Interviewer: What is the target, and where does the binder sit?

Designer: It is a tetratricopeptide repeat protein from Luteolibacter rhizosphaerae. The binder, an antibody Fv, sits on a mostly helical surface that mixes acidic and hydrophobic side chains. All structures and binding outcomes here are computed, not measured.

Interviewer: The target sequence is: MDFLLGRVTLIVVSNFTPREMPTIKQAEGLAELGLWEEAWETLDELSALDRIMPPALRIRLDCCPHMNAWLEGMEIAKLLRDGTAENRLAAAHFYLELARLYIENEEWEGARRAVQDCVMALPEGHEELLKDPAIAKMME

The starting design is: VH: QVQLVQSGAEVKKPGASVKVSCKASGYTFTNYLHHWVRQAPGQGLEWMGYINPKKGTTKYNEKFKGKATMTSDTSASTAYMELSSLRSDDTAVYYCARQGPVEPKFDYWGQGTTVTVSS VL: DIVMTQSPSTLSASVGDRVTITCKASQSVTNFVAWYQQKPGKAPKLLISDASTLQSGVPSRFSGSGSGTEFTLTISSLQPDDFATYFCQQNSRNISTFGQGTKLEIK

Modelled complex:
Amino acid sequence: MDFLLGRVTLIVVSNFTPREMPTIKQAEGLAELGLWEEAWETLDELSALDRIMPPALRIRLDCCPHMNAWLEGMEIAKLLRDGTAENRLAAAHFYLELARLYIENEEWEGARRAVQDCVMALPEGHEELLKDPAIAKMME
Amino acid sequence: QVQLVQSGAEVKKPGASVKVSCKASGYTFTNYLHHWVRQAPGQGLEWMGYINPKKGTTKYNEKFKGKATMTSDTSASTAYMELSSLRSDDTAVYYCARQGPVEPKFDYWGQGTTVTVSS
Amino acid sequence: DIVMTQSPSTLSASVGDRVTITCKASQSVTNFVAWYQQKPGKAPKLLISDASTLQSGVPSRFSGSGSGTEFTLTISSLQPDDFATYFCQQNSRNISTFGQGTKLEIK
């Protein structure tokens, strides 16, 4: 199985429970405390197989906006956006943060693509997106 | 019209300090990371660190922790780097460069500031 | 820290030649690699981002490829303006590392 950092294999192992679940729980707790780099480094201790499991990927993805790891986040979101509802929710949250970043920087084409990716990941959340005034205005 | 203009060349004695400035124009300064890169004479490029002016946060290459201090003045759209306890091997050209908000590329660079440390 | 090892250190070539410069990362950097051109006394100029994305205003004879740990910059037909020093860069999580450079000299 060929696993590359930042080019994670598209092979998704559904129903697999990570062997190193205590390490994942530690990283989750660190992220909840806002210790984003520590959470990321804790996940780096995982085996290559556990690193690509959705529980680890979701935590990494939550860290990305706070670490300015936007390109890494885009790669992880691609792996999660077609998965379970929990995985799609994580991807949608990332795409929302990416859209807000683009809007703040007046990068309107990037903002539109990020909003589109958010809606595609979580279509039932479309009306919640329109509650953000900047997103609603852009989509007019 | 994006432009980064750095302060002029400096000649310093060992043990002194120097503060290099990098004034931005043509873009919203706080939306970009500003990196510092040095190049010793005849040598390659060496990344020193960055400042995020919006958050006021910095990240340093471990080699330069305690040597370099990066700051910014958002009202002046200017990034600064101070080097302390200068030695002769700090002689180099120091560049500032901006990084776009998403892509980790340095699309615009300052002209460089030559710092010469000699006894 | 990620090490970028660039080869060759010096390359002699003639106008019209096809040249290739290689950069190897000590661990995977996916496609977060950029290439820069630097002429004496000047700041580096960005040529390629994301391993293969040509920057605006850069001639199409420049191309980049690679992913993971191995990356290449190719100049398909060397022009006089292309004699310079070239650097690769990785920038994962905004922590940057440059290759040591390749000096491209006229033969």
């Amino acid at each position: 199985m060929d696993f590359l950092l930042g080019r994670v294999t598209l092979i998704v192992v559904s129903n697999f429970t990570p062997r190193e679940m205590p390490t994942i729980k530690q990283a989750e707790g660190l992220a909840e405390l806002g210790l984003w780099e520590e959470a990321w480094e804790t996940l780096d201790e995982l085996s290559a197989l556990d690193r690509i499991m959705p529980p680890a990927l979701r935590i990494r993805l939550d860290c990305c906006p706070h670490m300015n790891a936007w390109l890494e986040g885009m790669e992880i979101a691609k792996l999660l956006r077609d998965g379970t509802a929990e995985n799609r929710l994580a991807a949608a949250h990332f795409y929302l943060e990416l859209a807000r970043l683009y809007i703040e920087n007046e990068e309107w084409e990037g903002a539109r693509r990020a909003v589109q990716d958010c809606v595609m990941a979580l279509p039932e959340g479309h009306e919640e997106l329109l509650k953000d005034p900047a997103i609603a205005k852009m989509m007019e | 019209q994006v432009q980064l203009v750095q302060s002029g060349a400096e000649v310093k004695k060992p043990g002194a300090s120097v503060k290099v400035s990098c004034k931005a124009s043509g873009y919203t300064f706080t939306n970009y990371l500003h990196h510092w890169v040095r190049q010793a004479p005849g040598q390659g490029l060496e990344w020193m660190g960055y400042i995020n002016p919006k958050k006021g946060t910095t990240k340093y290459n471990e080699k330069f922790k305690g040597k370099a201090t990066m700051t910014s003045d958002t009202s002046a759209s200017t990034a600064y780097m101070e080097l302390s306890s200068l030695r002769s091997d700090d002689t180099a050209v120091y560049y500032c460069a901006r990084q776009g908000p998403v892509e980790p590329k340095f699309d615009y660079w300052g002209q460089g500031t030559t710092v010469t440390v000699s006894s | 820290d990620i090490v970028m090892t660039q080869s060759p250190s010096t390359l002699s070539a003639s106008v019209g030649d096809r040249v290739t410069i290689t950069c190897k990362a000590s661990q995977s950097v996916t496609n977060f690699v950029a290439w820069y051109q630097q002429k004496p006394g000047k700041a580096p100029k960005l040529l390629i981002s994301d391993a293969s994305t040509l920057q605006s205003g850069v001639p199409s004879r420049f191309s980049g490829s690679g992913s993971g740990t191995e990356f290449t910059l190719t100049i398909s037909s060397l022009q006089p303006d292309d004699f310079a020093t070239y650097f690769c860069q990785q920038n994962s999580r905004n922590i940057s590392t440059f290759g040591q450079g390749t000096k491209l000299e006229i033969k």

How are residues named?

Designer: H: and L: mark the binder's heavy and light chains, each numbered sequentially. Target residues have no prefix.

Interviewer: Is predicted binding tighter, looser or the same with the swap L:R93G?

Designer: Looser. In CDR-L3, L:R93 rests against W40 while its backbone hydrogen-bonds to E72. Glycine removes the side chain and may loosen the loop, though the variant has no reliable pose to confirm that.

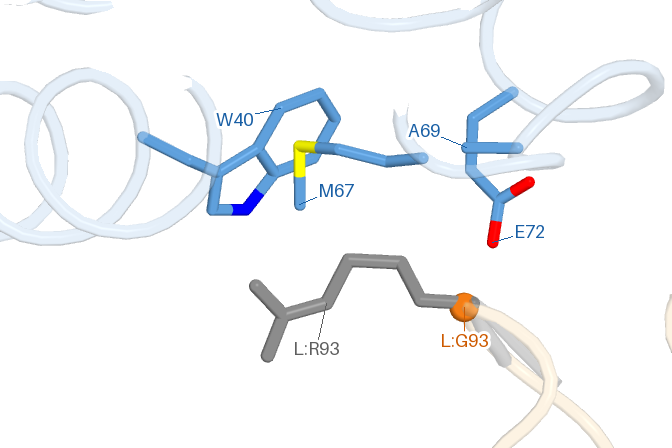
L:R93G overlaid on the earlier pose, with the old side chain gray, the new residue orange, and target W40, M67, A69 and E72 blue. These views use one predicted model apiece and draw its polar contacts as dashes; only those that persist from model to model count as bonds in the text.

Interviewer: What does L:R93W do?

Designer: It weakens predicted binding. Tryptophan could in principle stack with W40, but no dependable arrangement emerges. A rigid ring may be a poor substitute for a flexible, positive side chain near E72.

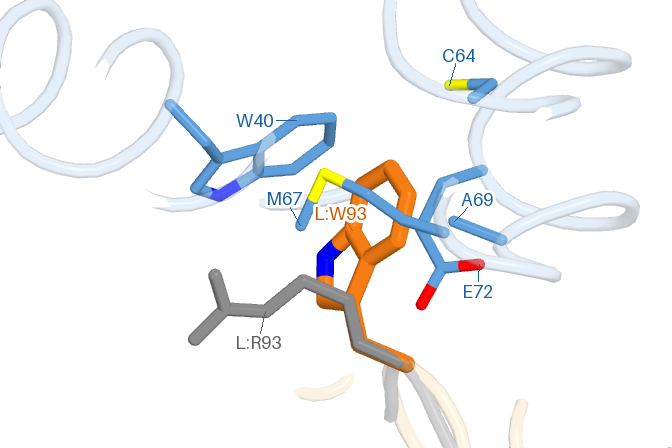
L:R93W overlaid on the earlier pose, near target W40 and E72.

Interviewer: Up, down or flat: where does H:V102K + L:F32Y take predicted binding?

Designer: Down. H:V102 in CDR-H3 lies against the target's Y102, and L:F32 in CDR-L1 against L71 and E72. The swaps add a charge and a hydroxyl to nonpolar side chains used for packing. The resulting pose is uncertain, and this pair alone cannot assign blame.

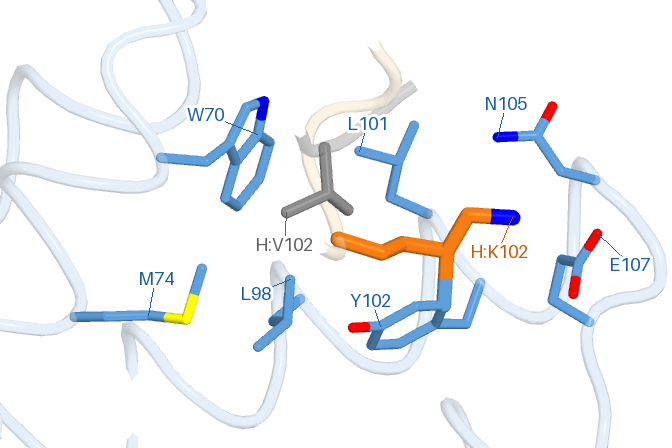
H:V102K among target W70, M74, L101 and Y102.

Interviewer: Is predicted affinity lower or higher after H:N31H + H:K59L?

Designer: Lower. H:N31 in CDR-H1 touches N105, and H:K59 in CDR-H2 forms a salt bridge with E37. Leucine cannot make that bridge, a plausible cost, but the variant cannot be placed reliably and histidine may contribute.

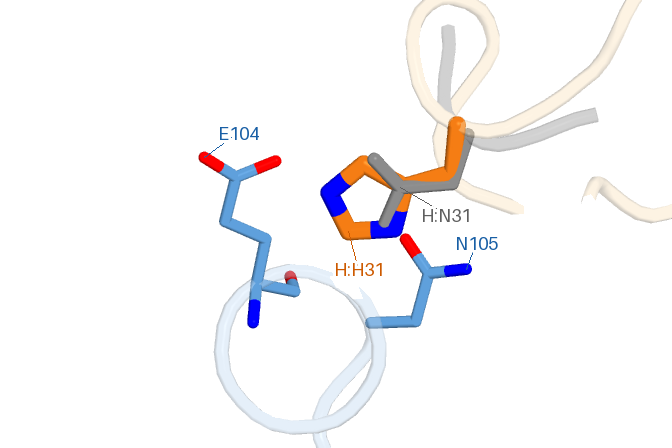
H:N31H beside target E104 and N105.

Interviewer: How does L:F32V + L:R93E fare?

Designer: It is predicted to fare worse, so the starting design stays. With no trustworthy pose, I can only infer that valine covers less of L71 and E72, while glutamate brings a like charge near E72.

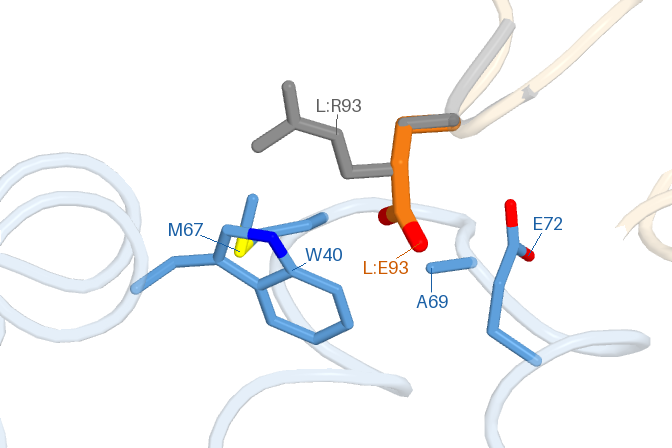
L:R93E overlaid on the earlier pose, near target W40 and E72.

Interviewer: Is modelled binding worse or better with L:T30S?

Designer: Better, and this becomes the best design so far. The CDR-L1 threonine only grazes R7, whereas serine hydrogen-bonds to E75. Dropping the methyl may help the hydroxyl reach the carboxylate, but the pose also shifts, so the gain may not be purely local.

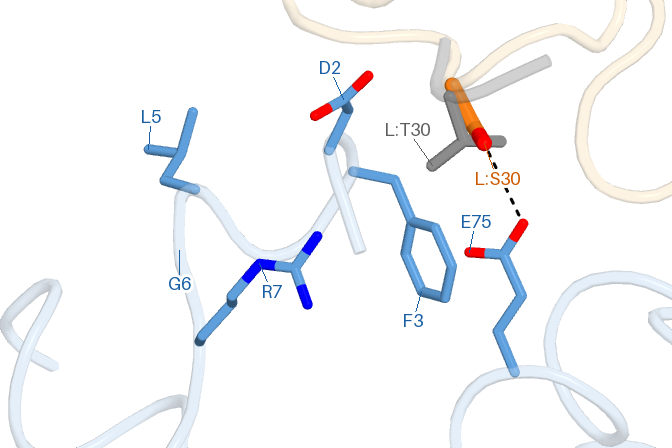
L:T30S with target R7 and E75.

Interviewer: On that background, what is the verdict on H:K54Y?

Designer: Much looser, by prediction. This CDR-H2 lysine, which pairs with E104 at the start, now hydrogen-bonds to N105. Tyrosine leaves the pose unresolved; a flexible amine probably suits this polar, acidic edge better than a ring.

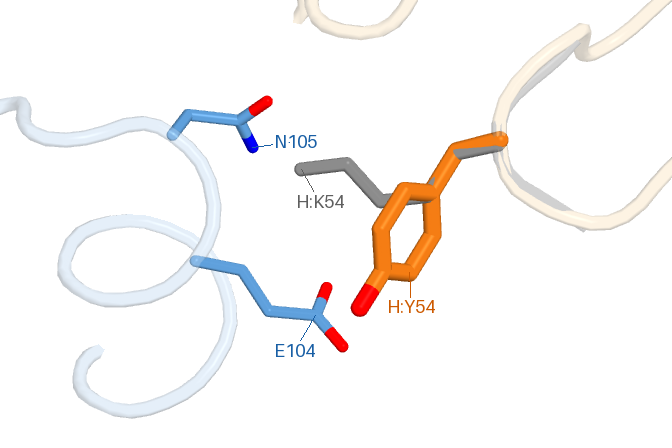
H:K54Y overlaid on the earlier pose, beside target E104 and N105.

Interviewer: What does L:F32Y do by itself?

Designer: It weakens computed binding. The phenylalanine now lies across L71, E72 and E75. An added hydroxyl may be hard to accommodate in this setting, but the variant's placement is too uncertain to show why.

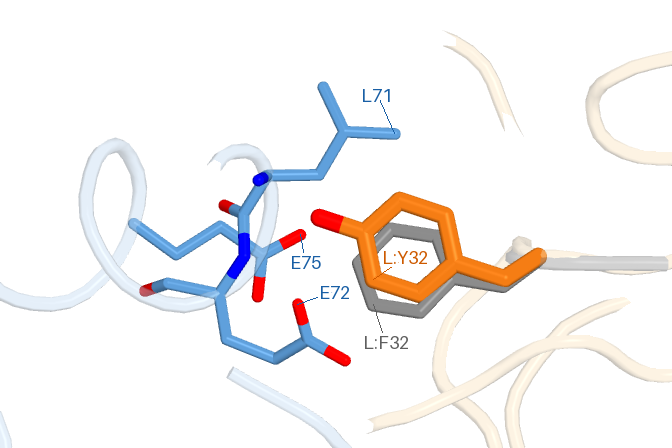
L:F32Y overlaid on the earlier pose, with target L71, E72 and E75.

Interviewer: Up, down or flat for L:R93F?

Designer: Predicted binding goes far down. Here the arginine contacts W40 and A69 and keeps its backbone bond to E72. Phenylalanine, like tryptophan, yields no credible pose, suggesting that an aromatic partner for W40 is not enough.

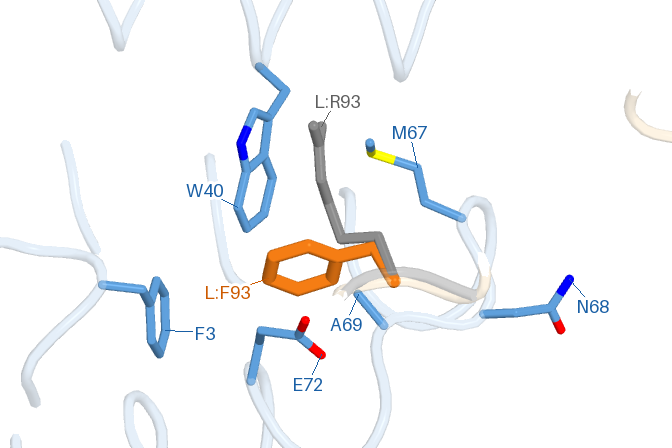
L:R93F overlaid on the earlier pose, near target W40, A69 and E72.

Interviewer: Is expected affinity lower or higher after L:R93I?

Designer: Far lower, again without a settled pose. Isoleucine is shorter, branched and neutral, so it may lack both the reach along W40 and A69 and the charge that suits this acidic neighbourhood.

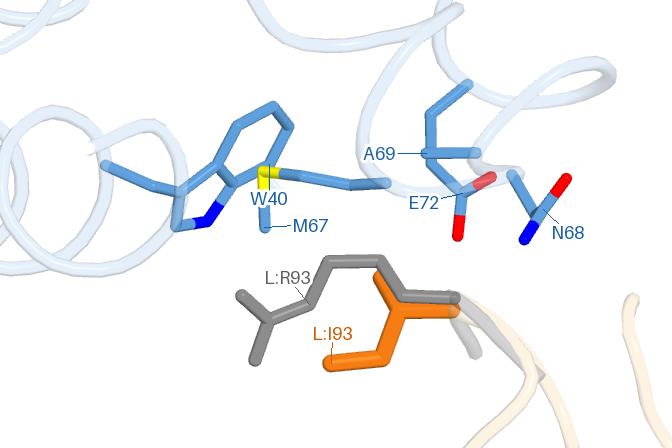
L:R93I overlaid on the earlier pose, near target W40, A69 and E72.

Interviewer: How does H:P104S compare with the best design so far?

Designer: It is predicted to fare far better, and is carried forward. The CDR-H3 proline sits against L71, which serine hardly reaches, so the local contact does not explain the gain. Elsewhere, H:N52 gains a hydrogen bond to N68 and L:R93 settles against E72. Releasing proline's backbone constraint may let the surrounding loops seat better.

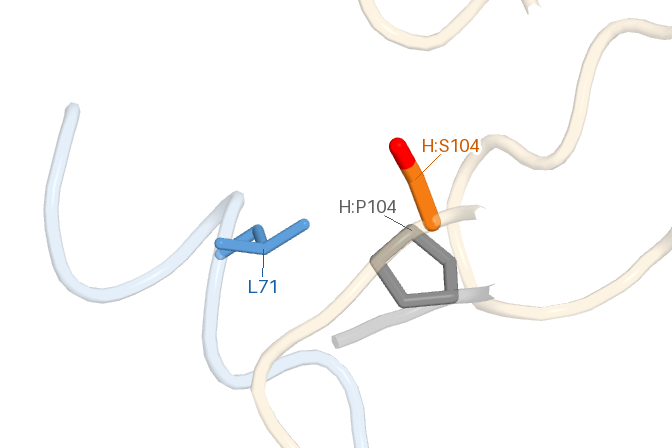
H:P104S beside target L71.

Interviewer: Is binding worse or better with H:G100R + L:I95R?

Designer: Better in the prediction, and both swaps are kept. Neither original residue steadily touches the target. H:R100 in CDR-H3 now forms a salt bridge with E107, while L:R95 in CDR-L3 still finds no lasting partner. H:L33 gains contact with N68 and H:V102 with M74, as H:P101 eases off L101. The bridge is the likeliest explanation, but neither swap is tested alone.

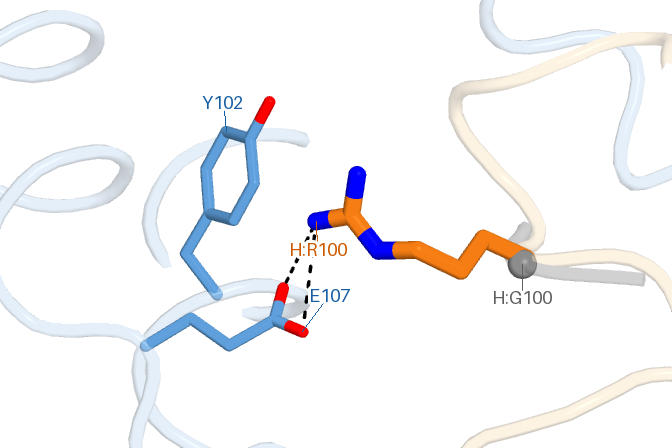
H:G100R with target Y102 and E107.

Interviewer: Tighter, looser or the same with H:L33K + H:Y50R?

Designer: Predicted binding is much looser. Lysine in CDR-H1 keeps leucine's contact with N68, but arginine in CDR-H2 loses tyrosine's hydrogen bond to it. The bonds from H:N52 to N68 and from L:N94 to its backbone also go, though L:N94 gains contact with M67. Together, the long cations appear to disrupt the network around this neutral asparagine.

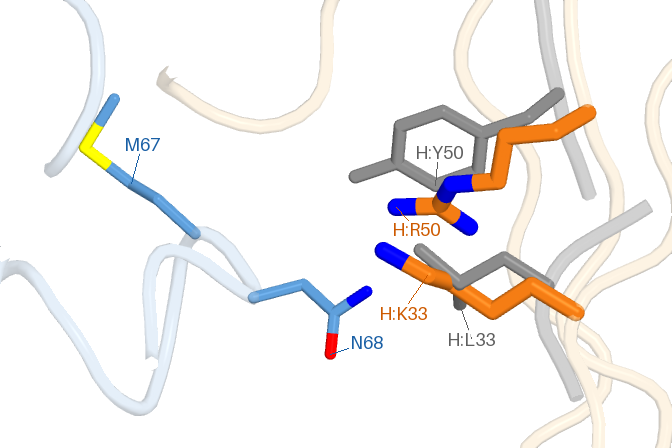
H:L33K + H:Y50R beside target M67 and N68.

Interviewer: What does H:Y50Q + L:R93K do?

Designer: It weakens modelled binding. Lysine preserves the W40 contact and the backbone bond to E72, and adds a salt bridge with D44. But glutamine only brushes N68, H:N52 loses its bond there, and L:N94, while touching N68, moves its hydrogen bond to the backbone of M67. The new bridge apparently cannot offset those changes.

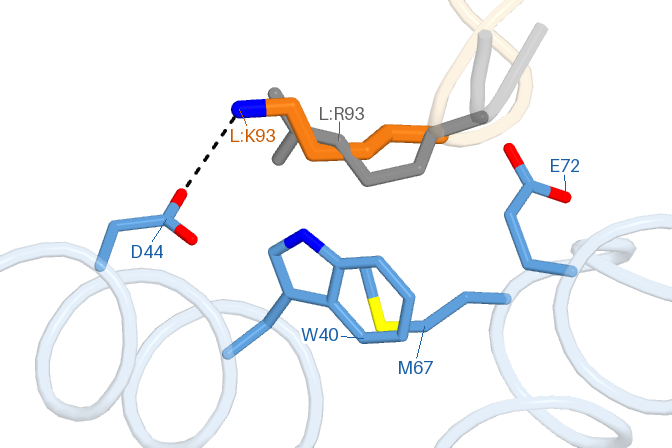
L:R93K with target W40, D44 and E72.

Interviewer: Up, down or flat for L:F32Y + L:S92N?

Designer: About flat, as computed, so neither swap is kept. Tyrosine still lies on L71 and E72 and adds a hydrogen bond to the L71 backbone, but leaves E75, as does L:S30. In CDR-L3, asparagine loses serine's bond to E72. Gains and losses may cancel, and the effect of this tyrosine seems to depend on context.

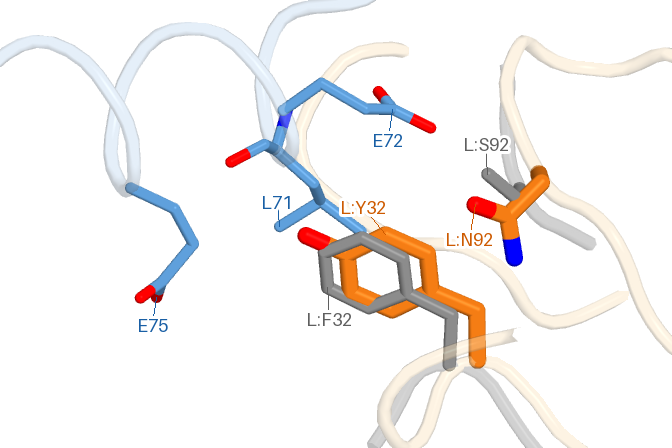
L:F32Y + L:S92N with target L71, E72 and E75.

Interviewer: Is predicted affinity lower or higher after H:P101W + L:R93V?

Designer: Lower. Tryptophan in CDR-H3 presses against W70 and L101, which proline only skims, and valine retains arginine's contacts with W40 and E72. However, H:K54 loses its hydrogen bond to the E104 backbone, and L:S92 its bond to E72. Those losses, or the missing charge, may outweigh the extra packing.

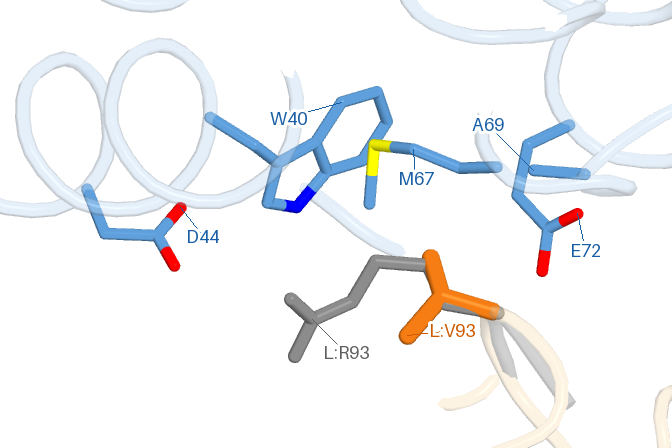
L:R93V with target W40, D44 and E72.

Interviewer: Which design is best overall?

Designer: The one carrying L:T30S + H:P104S + H:G100R + L:I95R. It is predicted to bind far better than the start, with a confidently modelled interface. Its sequence is: VH: QVQLVQSGAEVKKPGASVKVSCKASGYTFTNYLHHWVRQAPGQGLEWMGYINPKKGTTKYNEKFKGKATMTSDTSASTAYMELSSLRSDDTAVYYCARQRPVESKFDYWGQGTTVTVSS VL: DIVMTQSPSTLSASVGDRVTITCKASQSVSNFVAWYQQKPGKAPKLLISDASTLQSGVPSRFSGSGSGTEFTLTISSLQPDDFATYFCQQNSRNRSTFGQGTKLEIK

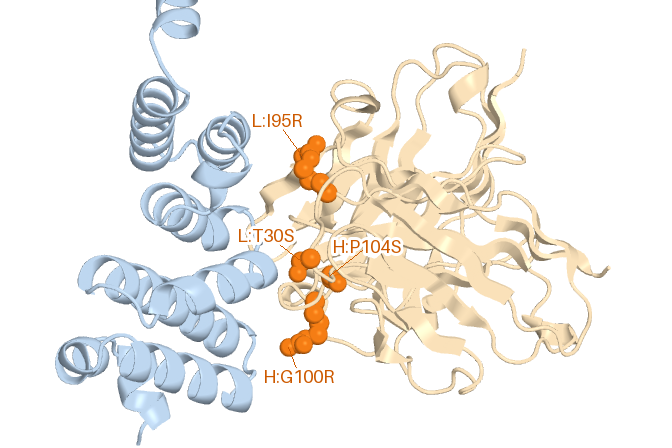
The final complex, with the target pale blue, the binder pale orange and the side chains that differ from the start as orange spheres.

Interviewer: What does this target want from a binder?

Designer: The predictions favor positive side chains facing its acidic patches: H:K59 at E37, H:R100 at E107, and H:K54 bonding to N105 and the E104 backbone. They favor small hydroxyls at L:S30 and L:S92 for E75 and E72, and serine over proline at heavy position 104, perhaps for loop shape.

For packing, they favor H:V102 against W70, M74 and Y102, and L:F32 across L71, E72 and E75. Beside W40 they prefer the long, positive L:R93; every variant replacing it does worse, although some include a second swap. Around N68 they favor neutral partners, with H:L33 packing and H:Y50, H:N52 and L:N94 hydrogen-bonding.

They argue against crowding N68 with cations, putting glycine or hydrophobic residues in place of L:R93, replacing H:K54 with tyrosine, and gaining a new contact at the cost of established hydrogen bonds.